Student: The target is an antibiotic biosynthesis monooxygenase from Thermodesulfobacteriota: MGKIAVVATMIAKPGKEDALKQELLGLIEPSRADEGCLKYHLHQDQADPTVFVFYENWESKELLDAHLAQPHLKAFGEKAGELLAEPFGVRILDILA

The starting binder is an antibody Fv: VH: EVHLVESGGALVKPGGSLKLSCAASGFTLSNYHMSWVRQTPDKRLEWVATIQALLDQTYYPDSVKGQFTISRDNAKNTLYLQMSSLKSEDTAMYYCSIYEFGSHLYWGQGTSVTVSS VL: DVLMTQTPLSLPVSLGDQASISCKSSQSLVISKGNNRLEWYLQKPGQSPKLLVYKASNRASGVPDRFSGSGSGTDFTLKISRVEAEDLGTYYCFQLSYNSAAFGGGTKLEIK

Predicted structure:
Amino acid sequence: MGKIAVVATMIAKPGKEDALKQELLGLIEPSRADEGCLKYHLHQDQADPTVFVFYENWESKELLDAHLAQPHLKAFGEKAGELLAEPFGVRILDILA
Amino acid sequence: EVHLVESGGALVKPGGSLKLSCAASGFTLSNYHMSWVRQTPDKRLEWVATIQALLDQTYYPDSVKGQFTISRDNAKNTLYLQMSSLKSEDTAMYYCSIYEFGSHLYWGQGTSVTVSS
Amino acid sequence: DVLMTQTPLSLPVSLGDQASISCKSSQSLVISKGNNRLEWYLQKPGQSPKLLVYKASNRASGVPDRFSGSGSGTDFTLKISRVEAEDLGTYYCFQLSYNSAAFGGGTKLEIK
């Protein structure tokens, strides 16, 4: 399959906004270095500081899957329960234009 | 349409093992927080396992930790529950469920597990 | 783990009565902006549970306005303003956090 987009939404526990932000910022450099990463942008909602959104582009689903198995993602996964108020949401998308 | 179909429930003897499956259609299963929930004969609902969206982190209540293993096969769009060392108190209807982002759980129809001598 | 205590266990009613069901959690269920991660489900015999209310007070699609959820923090209530026959069954409160989930013990709404 070809290039794909990913939108991932994460919601911090009340009072954990800055801690989550720092952990997510720490994913940027390692993730951009992963094979197949074309875009990797982190956003914070202007109205709700607990809401963070990743927008990503990857060369393929296979390379996205390899990225998700990397140590930096595993390390985040181990911390997620302390930081997130709820399970994070994700959409994996075809790029139509 | 989202559909979840559980299978693999059976009558097993104490100490036995069983692997349940949940076939998902209408969505990509790995994109969602997926859970197994059981309903015991007295109608209590008990959460028994969760697997995180995208990542392989898993969570269990103390009551089944070390006994149950949740997993998924992304290529088959299928969720699993491996159960071992089964006891009579594990007798229940087992449901898989999906946590829809920002909202609520959807449920399958369930598969029946009976643990009896 | 979060404990969910639901009362009463059984709620006999006449059709047309108001019904009220309580759910208490051992920990606060507040999420951002004062919202609470608390859901209410109805299960009829032979069916899987169906969502009635999410985030403590939002009715799910297709749920009649005689159902209302309220409460915040650790104390939550589901009310049915006028019970109809289709409302009979077992009601459950439910919370899902990142790494755990819990149901209340259930309340059977039945004709007295």

How does it sit?

Tutor: Every structure and change in binding here is predicted, not measured. Numbering runs sequentially along each chain; H: and L: mark the heavy and light chains, and unprefixed residues are the target's.

The Fv gathers around the target loop from Leu84 to Phe88. H:His33, H:Tyr99, L:Leu96 and L:Tyr98 surround Pro87, and L:Arg37 forms a salt bridge with Glu86. In CDR-H2, H:Leu54 and H:Leu55 cover a hydrophobic patch of Leu68, Leu73, Phe88 and Val90, while H:Phe101 in CDR-H3 lies against Thr9 and Gly89.

Student: What does H:p.Leu54Tyr + H:p.Tyr99Leu + L:p.Ser32Tyr do?

Tutor: It is predicted to weaken binding greatly, so the start remains the incumbent. No reliable pose emerges to show why. Tyrosine may fit poorly where H:Leu54 meets Leu68, Phe88 and Val90, or Pro87 may miss the H:Tyr99 ring.

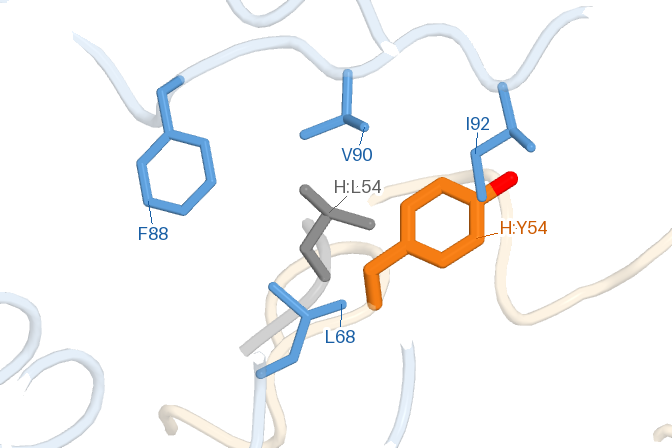
H:p.Leu54Tyr beside Leu68, Phe88, Val90 and Ile92, with the old side chain gray, the new one orange and target residues blue. These views use one predicted model apiece and draw its polar contacts as dashes; the text goes by what most predictions agree on, which may be fewer bonds.

Student: And H:p.Leu55Gln + L:p.Ser32Gln + L:p.Ser97Tyr?

Tutor: This round comes out far behind in the prediction and is discarded, again without a trustworthy pose. Polar glutamine plausibly suits Leu68 and Leu73 less than leucine does, but enlarging the serines at the interface's edge could also hurt.

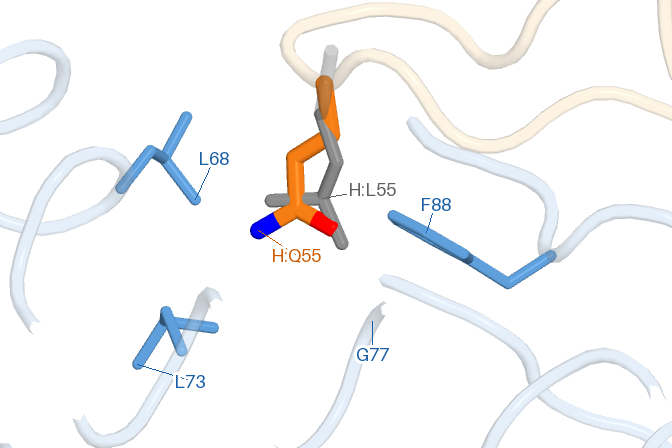
H:p.Leu55Gln with Leu68, Leu73, Gly77 and Phe88.

Student: What about H:p.Gln57Glu + H:p.Tyr59Phe?

Tutor: The pair is predicted to be neutral and is not kept. H:Gln57 rests on helix residues Gly77 and Glu78, and H:Tyr59 grazes Gly77; neither replacement holds a contact. Glu78 may repel the glutamate, with a new hydrogen bond from H:His33 to the Phe88 backbone perhaps compensating.

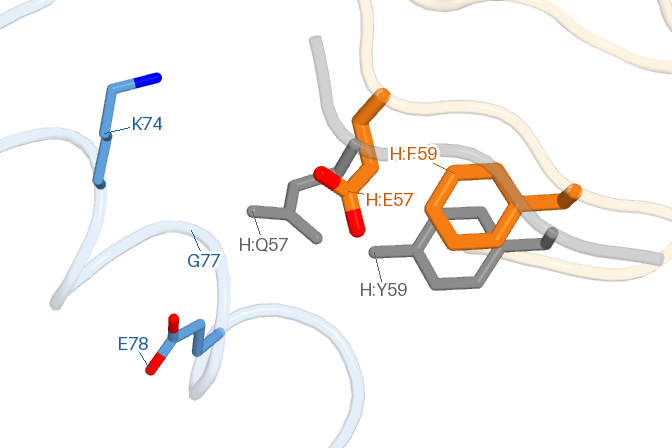
H:p.Gln57Glu + H:p.Tyr59Phe with Lys74, Gly77 and Glu78.

Student: How does H:p.His33Gln + L:p.Asn99Asp fare?

Tutor: It is expected to enhance affinity and becomes the incumbent. Glutamine keeps histidine's contact with Pro87, while aspartate settles against Gly81, which asparagine only brushes. Elsewhere, H:Tyr99 gains a hydrogen bond to Glu86, H:Tyr59 gains one to the Gly77 backbone, and H:Phe101 reaches Ile11. The benefit may lie in this resettling, and neither edit can be credited alone.

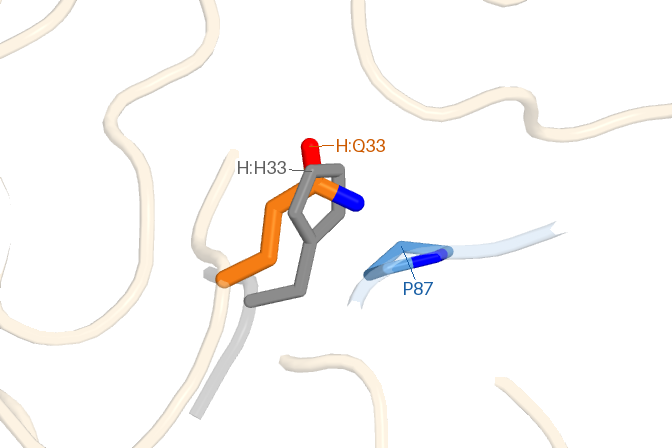
H:p.His33Gln beside Pro87.

Student: What happens with H:p.Leu29Glu + H:p.Ser30Tyr + L:p.Lys33Arg?

Tutor: Binding is predicted to strengthen, and all three edits carry forward. Two previously idle CDR-H1 positions now engage. H:Glu29 forms a salt bridge with Lys61, though near the like-charged Asp65. H:Tyr30 hydrogen-bonds to Lys61 and Asp65 and lies against Leu68, Val90 and Ile92; a ring with a polar tip seems suited to this mixed surface. L:Arg33, like the lysine, only skims Asp48.

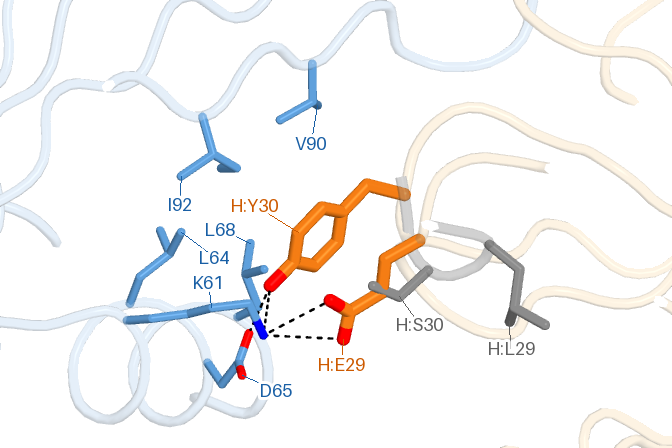
H:p.Leu29Glu + H:p.Ser30Tyr with Lys61, Asp65, Leu68, Val90 and Ile92.

Student: And H:p.Gln33Trp + L:p.Ser32Tyr?

Tutor: That is inferior by the score, so the incumbent stays. Tryptophan still meets Pro87, and tyrosine reaches Ile11 and Val51, whereas serine merely grazes Asp48 and Thr50. However, H:Tyr30 loses Leu68, and H:Asn31 loses its hydrogen bond to the Val90 backbone. The added bulk may shift CDR-H1 from its seat.

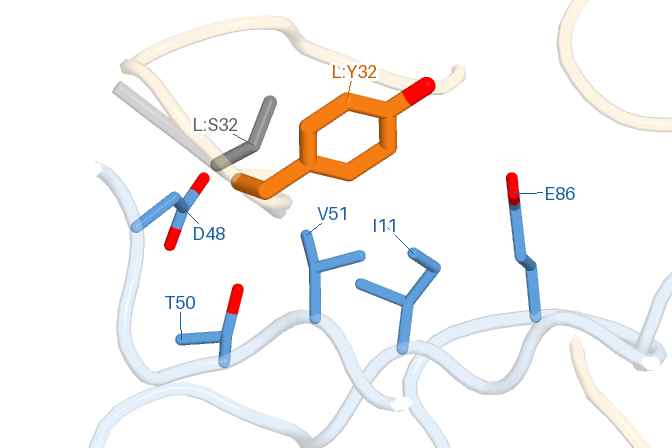
L:p.Ser32Tyr with Ile11, Asp48, Thr50 and Val51.

Student: What of H:p.Gln57Asn + L:p.Ile31Val?

Tutor: Predicted affinity is about unchanged, and neither edit is kept. The shorter amide stays on Gly77 and adds a hydrogen bond to its backbone. Valine makes the same glancing contacts as isoleucine, including Ile11, Ala85 and Glu86. An extra hydrogen bond need not pay, perhaps because it replaces one to water.

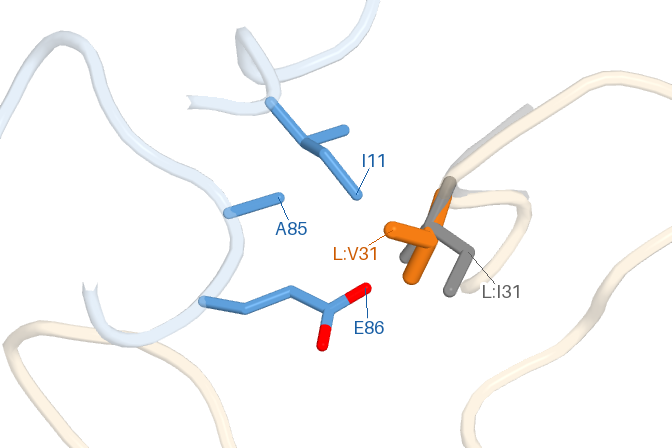
L:p.Ile31Val with Ile11, Ala85 and Glu86.

Student: How about H:p.Tyr30Gln + L:p.Val30Ile?

Tutor: It comes out level in the prediction, leaving the incumbent in place. Glutamine keeps Val90 and Ile92 but gives up tyrosine's bonds to Lys61 and Asp65, and the H:Glu29 salt bridge goes too. Instead, CDR-H1 makes new hydrogen bonds to the backbone of Val90 and Phe88, apparently a fair exchange. Either light-chain residue just brushes Pro14.

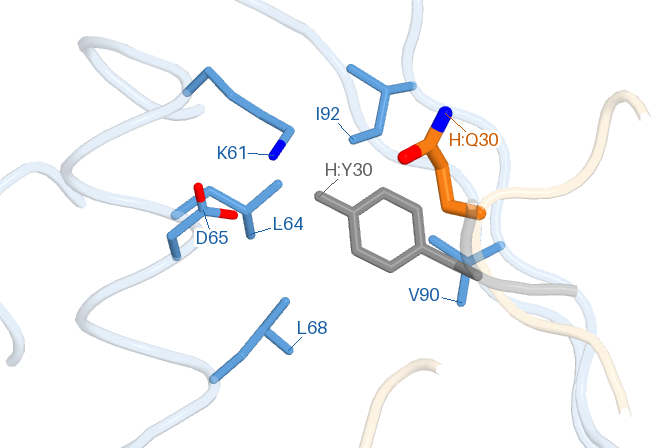
H:p.Tyr30Gln with Lys61, Asp65, Val90 and Ile92.

Student: What follows from H:p.Leu55Met + H:p.Phe101His + L:p.Arg37Tyr?

Tutor: This round is predicted to be deleterious and is dropped. Methionine retains leucine's contacts and adds Phe76. Histidine bonds to the Pro87 backbone but lacks phenylalanine's reach to Thr9 and Ile11. Tyrosine makes no lasting contact, forfeiting arginine's salt bridge with Glu86. The lost charge pair and nonpolar coverage are likely causes, though they cannot be separated.

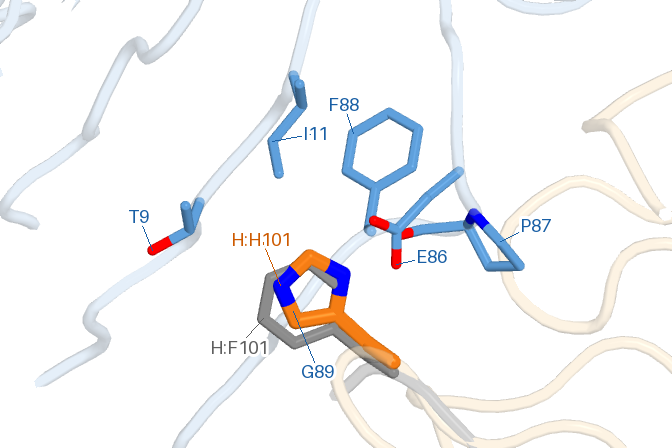
H:p.Phe101His with Thr9, Ile11, Glu86, Pro87 and Phe88.

Student: And H:p.Gln33Thr + L:p.Ile31Val + L:p.Tyr98Leu?

Tutor: Reduced affinity is expected, so nothing carries forward. Threonine still touches Pro87, and valine remains peripheral. Leucine keeps much of the L:Tyr98 footprint but loses Phe88 and a backbone hydrogen bond with Ala85. The aromatic ring may fill this site better, although the other edits could share the cost.

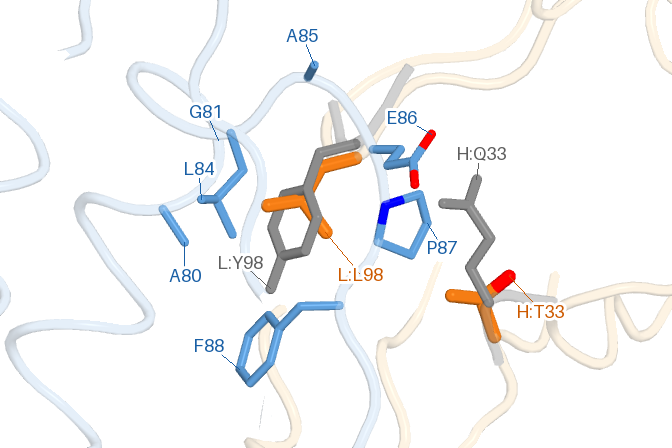
L:p.Tyr98Leu + H:p.Gln33Thr with Ala80, Gly81 and Leu84 through Phe88.

Student: What does H:p.Gln52Ser + H:p.Leu55Phe give?

Tutor: It falls behind the incumbent in the prediction. Serine loses glutamine's faint touch on Pro87, while phenylalanine adds Phe76 to leucine's Leu73, Gly77 and Phe88. Meanwhile the H:Glu29 salt bridge and the H:Tyr30 bond to Asp65 disappear. Similar losses are tolerated with H:Gln30, so they are at most a partial explanation.

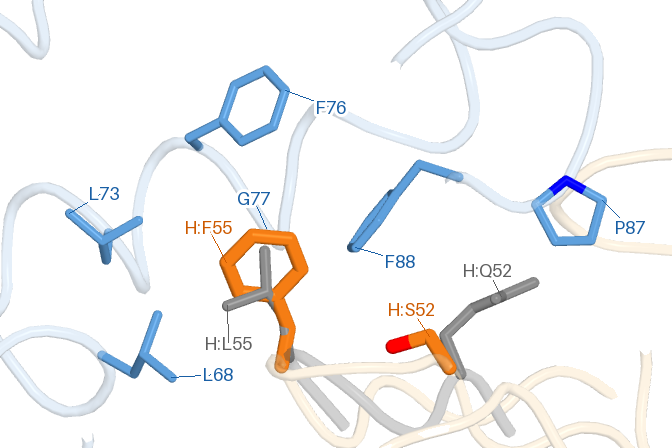
H:p.Gln52Ser + H:p.Leu55Phe with Leu73, Phe76, Gly77, Pro87 and Phe88.

Student: How does H:p.Tyr30Ile + H:p.Gln33His + L:p.Val30Gln compare?

Tutor: It is equivalent by the score and is not adopted. Isoleucine only grazes Val90 and Ile92, and the links to Lys61 and Asp65 vanish. Histidine stays on Pro87, and L:Gln30 sits more firmly on Pro14 than valine does. New contacts, including H:Gln52 on Phe88 and L:Leu96 on Pro87, may offset the losses.

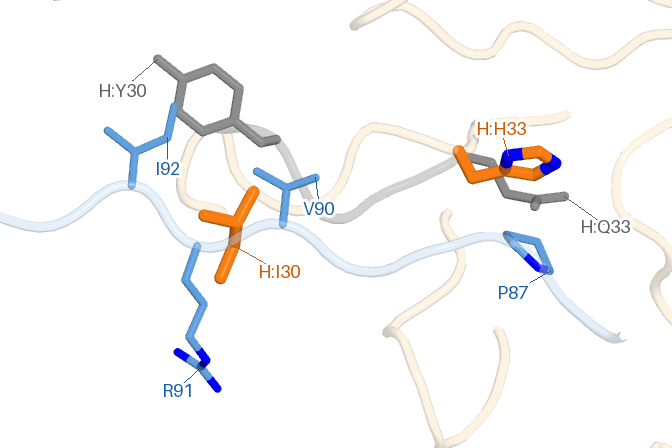
H:p.Tyr30Ile + H:p.Gln33His with Pro87, Val90 and Ile92, the old binder laid onto the new pose.

Student: What about L:p.Asn35Thr + L:p.Leu96Phe?

Tutor: The pair is predicted to be beneficial and makes the new incumbent. Neither asparagine nor threonine holds a target contact, and phenylalanine loses leucine's slight touch on Ala85. H:Tyr99 now leans on Glu86, but the contacts do not really explain the gain. An indirect effect on the antibody's own loops is possible.

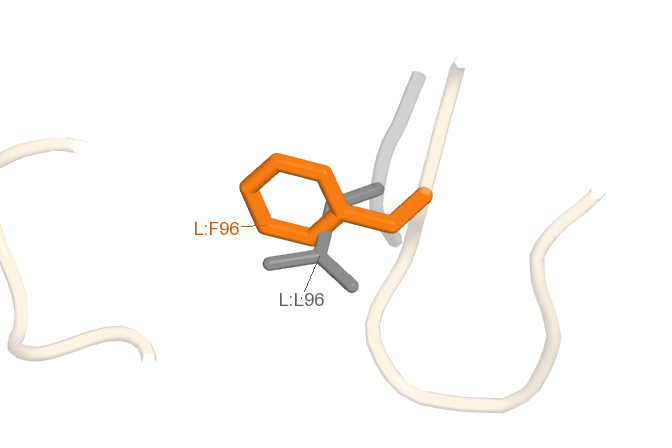
L:p.Leu96Phe, with no target residue near enough to draw.

Student: And H:p.Thr58Ile + L:p.Phe96Leu?

Tutor: That is predicted to weaken binding, so the incumbent stands. The restored leucine meets Pro87, yet H:Tyr99 no longer leans on Glu86. This fits an indirect role for L:Phe96. Still, replacing H:Thr58 could disturb CDR-H2, even though neither residue there engages the target.

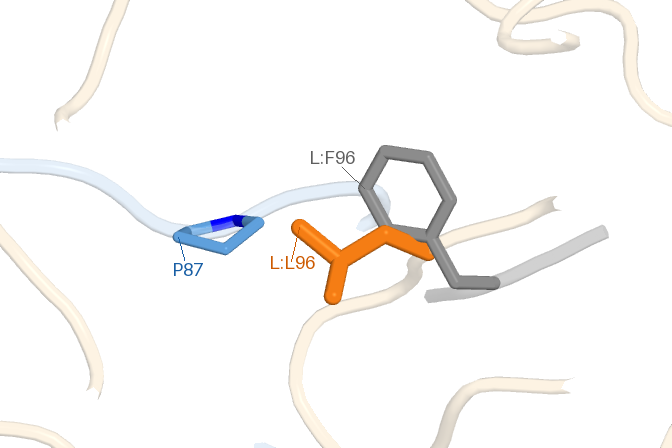
L:p.Phe96Leu beside Pro87.

Student: What happens with H:p.Tyr30Ile + H:p.Gln57Ile?

Tutor: It is expected to reduce affinity and is set aside. H:Ile30 keeps Val90 and Ile92 but has no hydroxyl for Lys61 and Asp65, and the H:Glu29 salt bridge breaks. H:Ile57 rests on Gly77 as glutamine does. Since H:Ile30 also appears in a neutral round, the cost may come from losing the H:Gln57 amide or from the different surrounding residues.

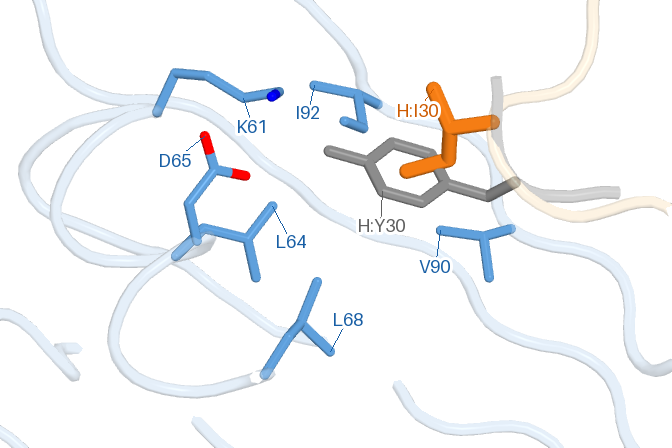
H:p.Tyr30Ile with Lys61, Asp65, Leu68, Val90 and Ile92.

Student: Which design is best overall?

Tutor: The one carrying H:p.Leu29Glu + H:p.Ser30Tyr + H:p.His33Gln + L:p.Lys33Arg + L:p.Asn35Thr + L:p.Leu96Phe + L:p.Asn99Asp. It comes out far ahead of the start in the prediction, with a confidently modelled interface.

Its sequence is: VH: EVHLVESGGALVKPGGSLKLSCAASGFTEYNYQMSWVRQTPDKRLEWVATIQALLDQTYYPDSVKGQFTISRDNAKNTLYLQMSSLKSEDTAMYYCSIYEFGSHLYWGQGTSVTVSS VL: DVLMTQTPLSLPVSLGDQASISCKSSQSLVISRGTNRLEWYLQKPGQSPKLLVYKASNRASGVPDRFSGSGSGTDFTLKISRVEAEDLGTYYCFQFSYDSAAFGGGTKLEIK

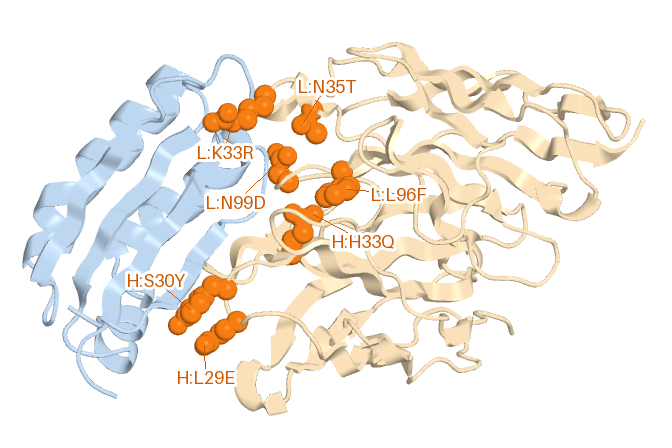
The final complex, with the target pale blue, the binder pale orange and side chains that differ from the start as orange spheres.

Student: So what does this target want from a binder?

Tutor: The predictions favor aromatic rings at H:Tyr99, H:Phe101 and L:Tyr98 around Glu86 to Phe88, with H:Leu54 and H:Leu55 on the neighboring hydrophobic patch. Complementary charges border this core in the final model: L:Arg37 with Glu86, L:Arg33 with Asp45, L:Asp99 with Lys13 and H:Glu29 with Lys61. They also favor CDR-H1 reaching Val90 and Ile92, through H:Tyr30 or a glutamine there, a medium-sized residue such as H:Gln33 on Pro87, and L:Thr35 together with L:Phe96.

They disfavor combinations that replace the CDR-H2 leucines with polar or aromatic residues, shrink the central rings, remove the arginine at Glu86, or add bulk at H:Gln33 and L:Ser32. Because every round combines edits, each single-position preference remains an inference.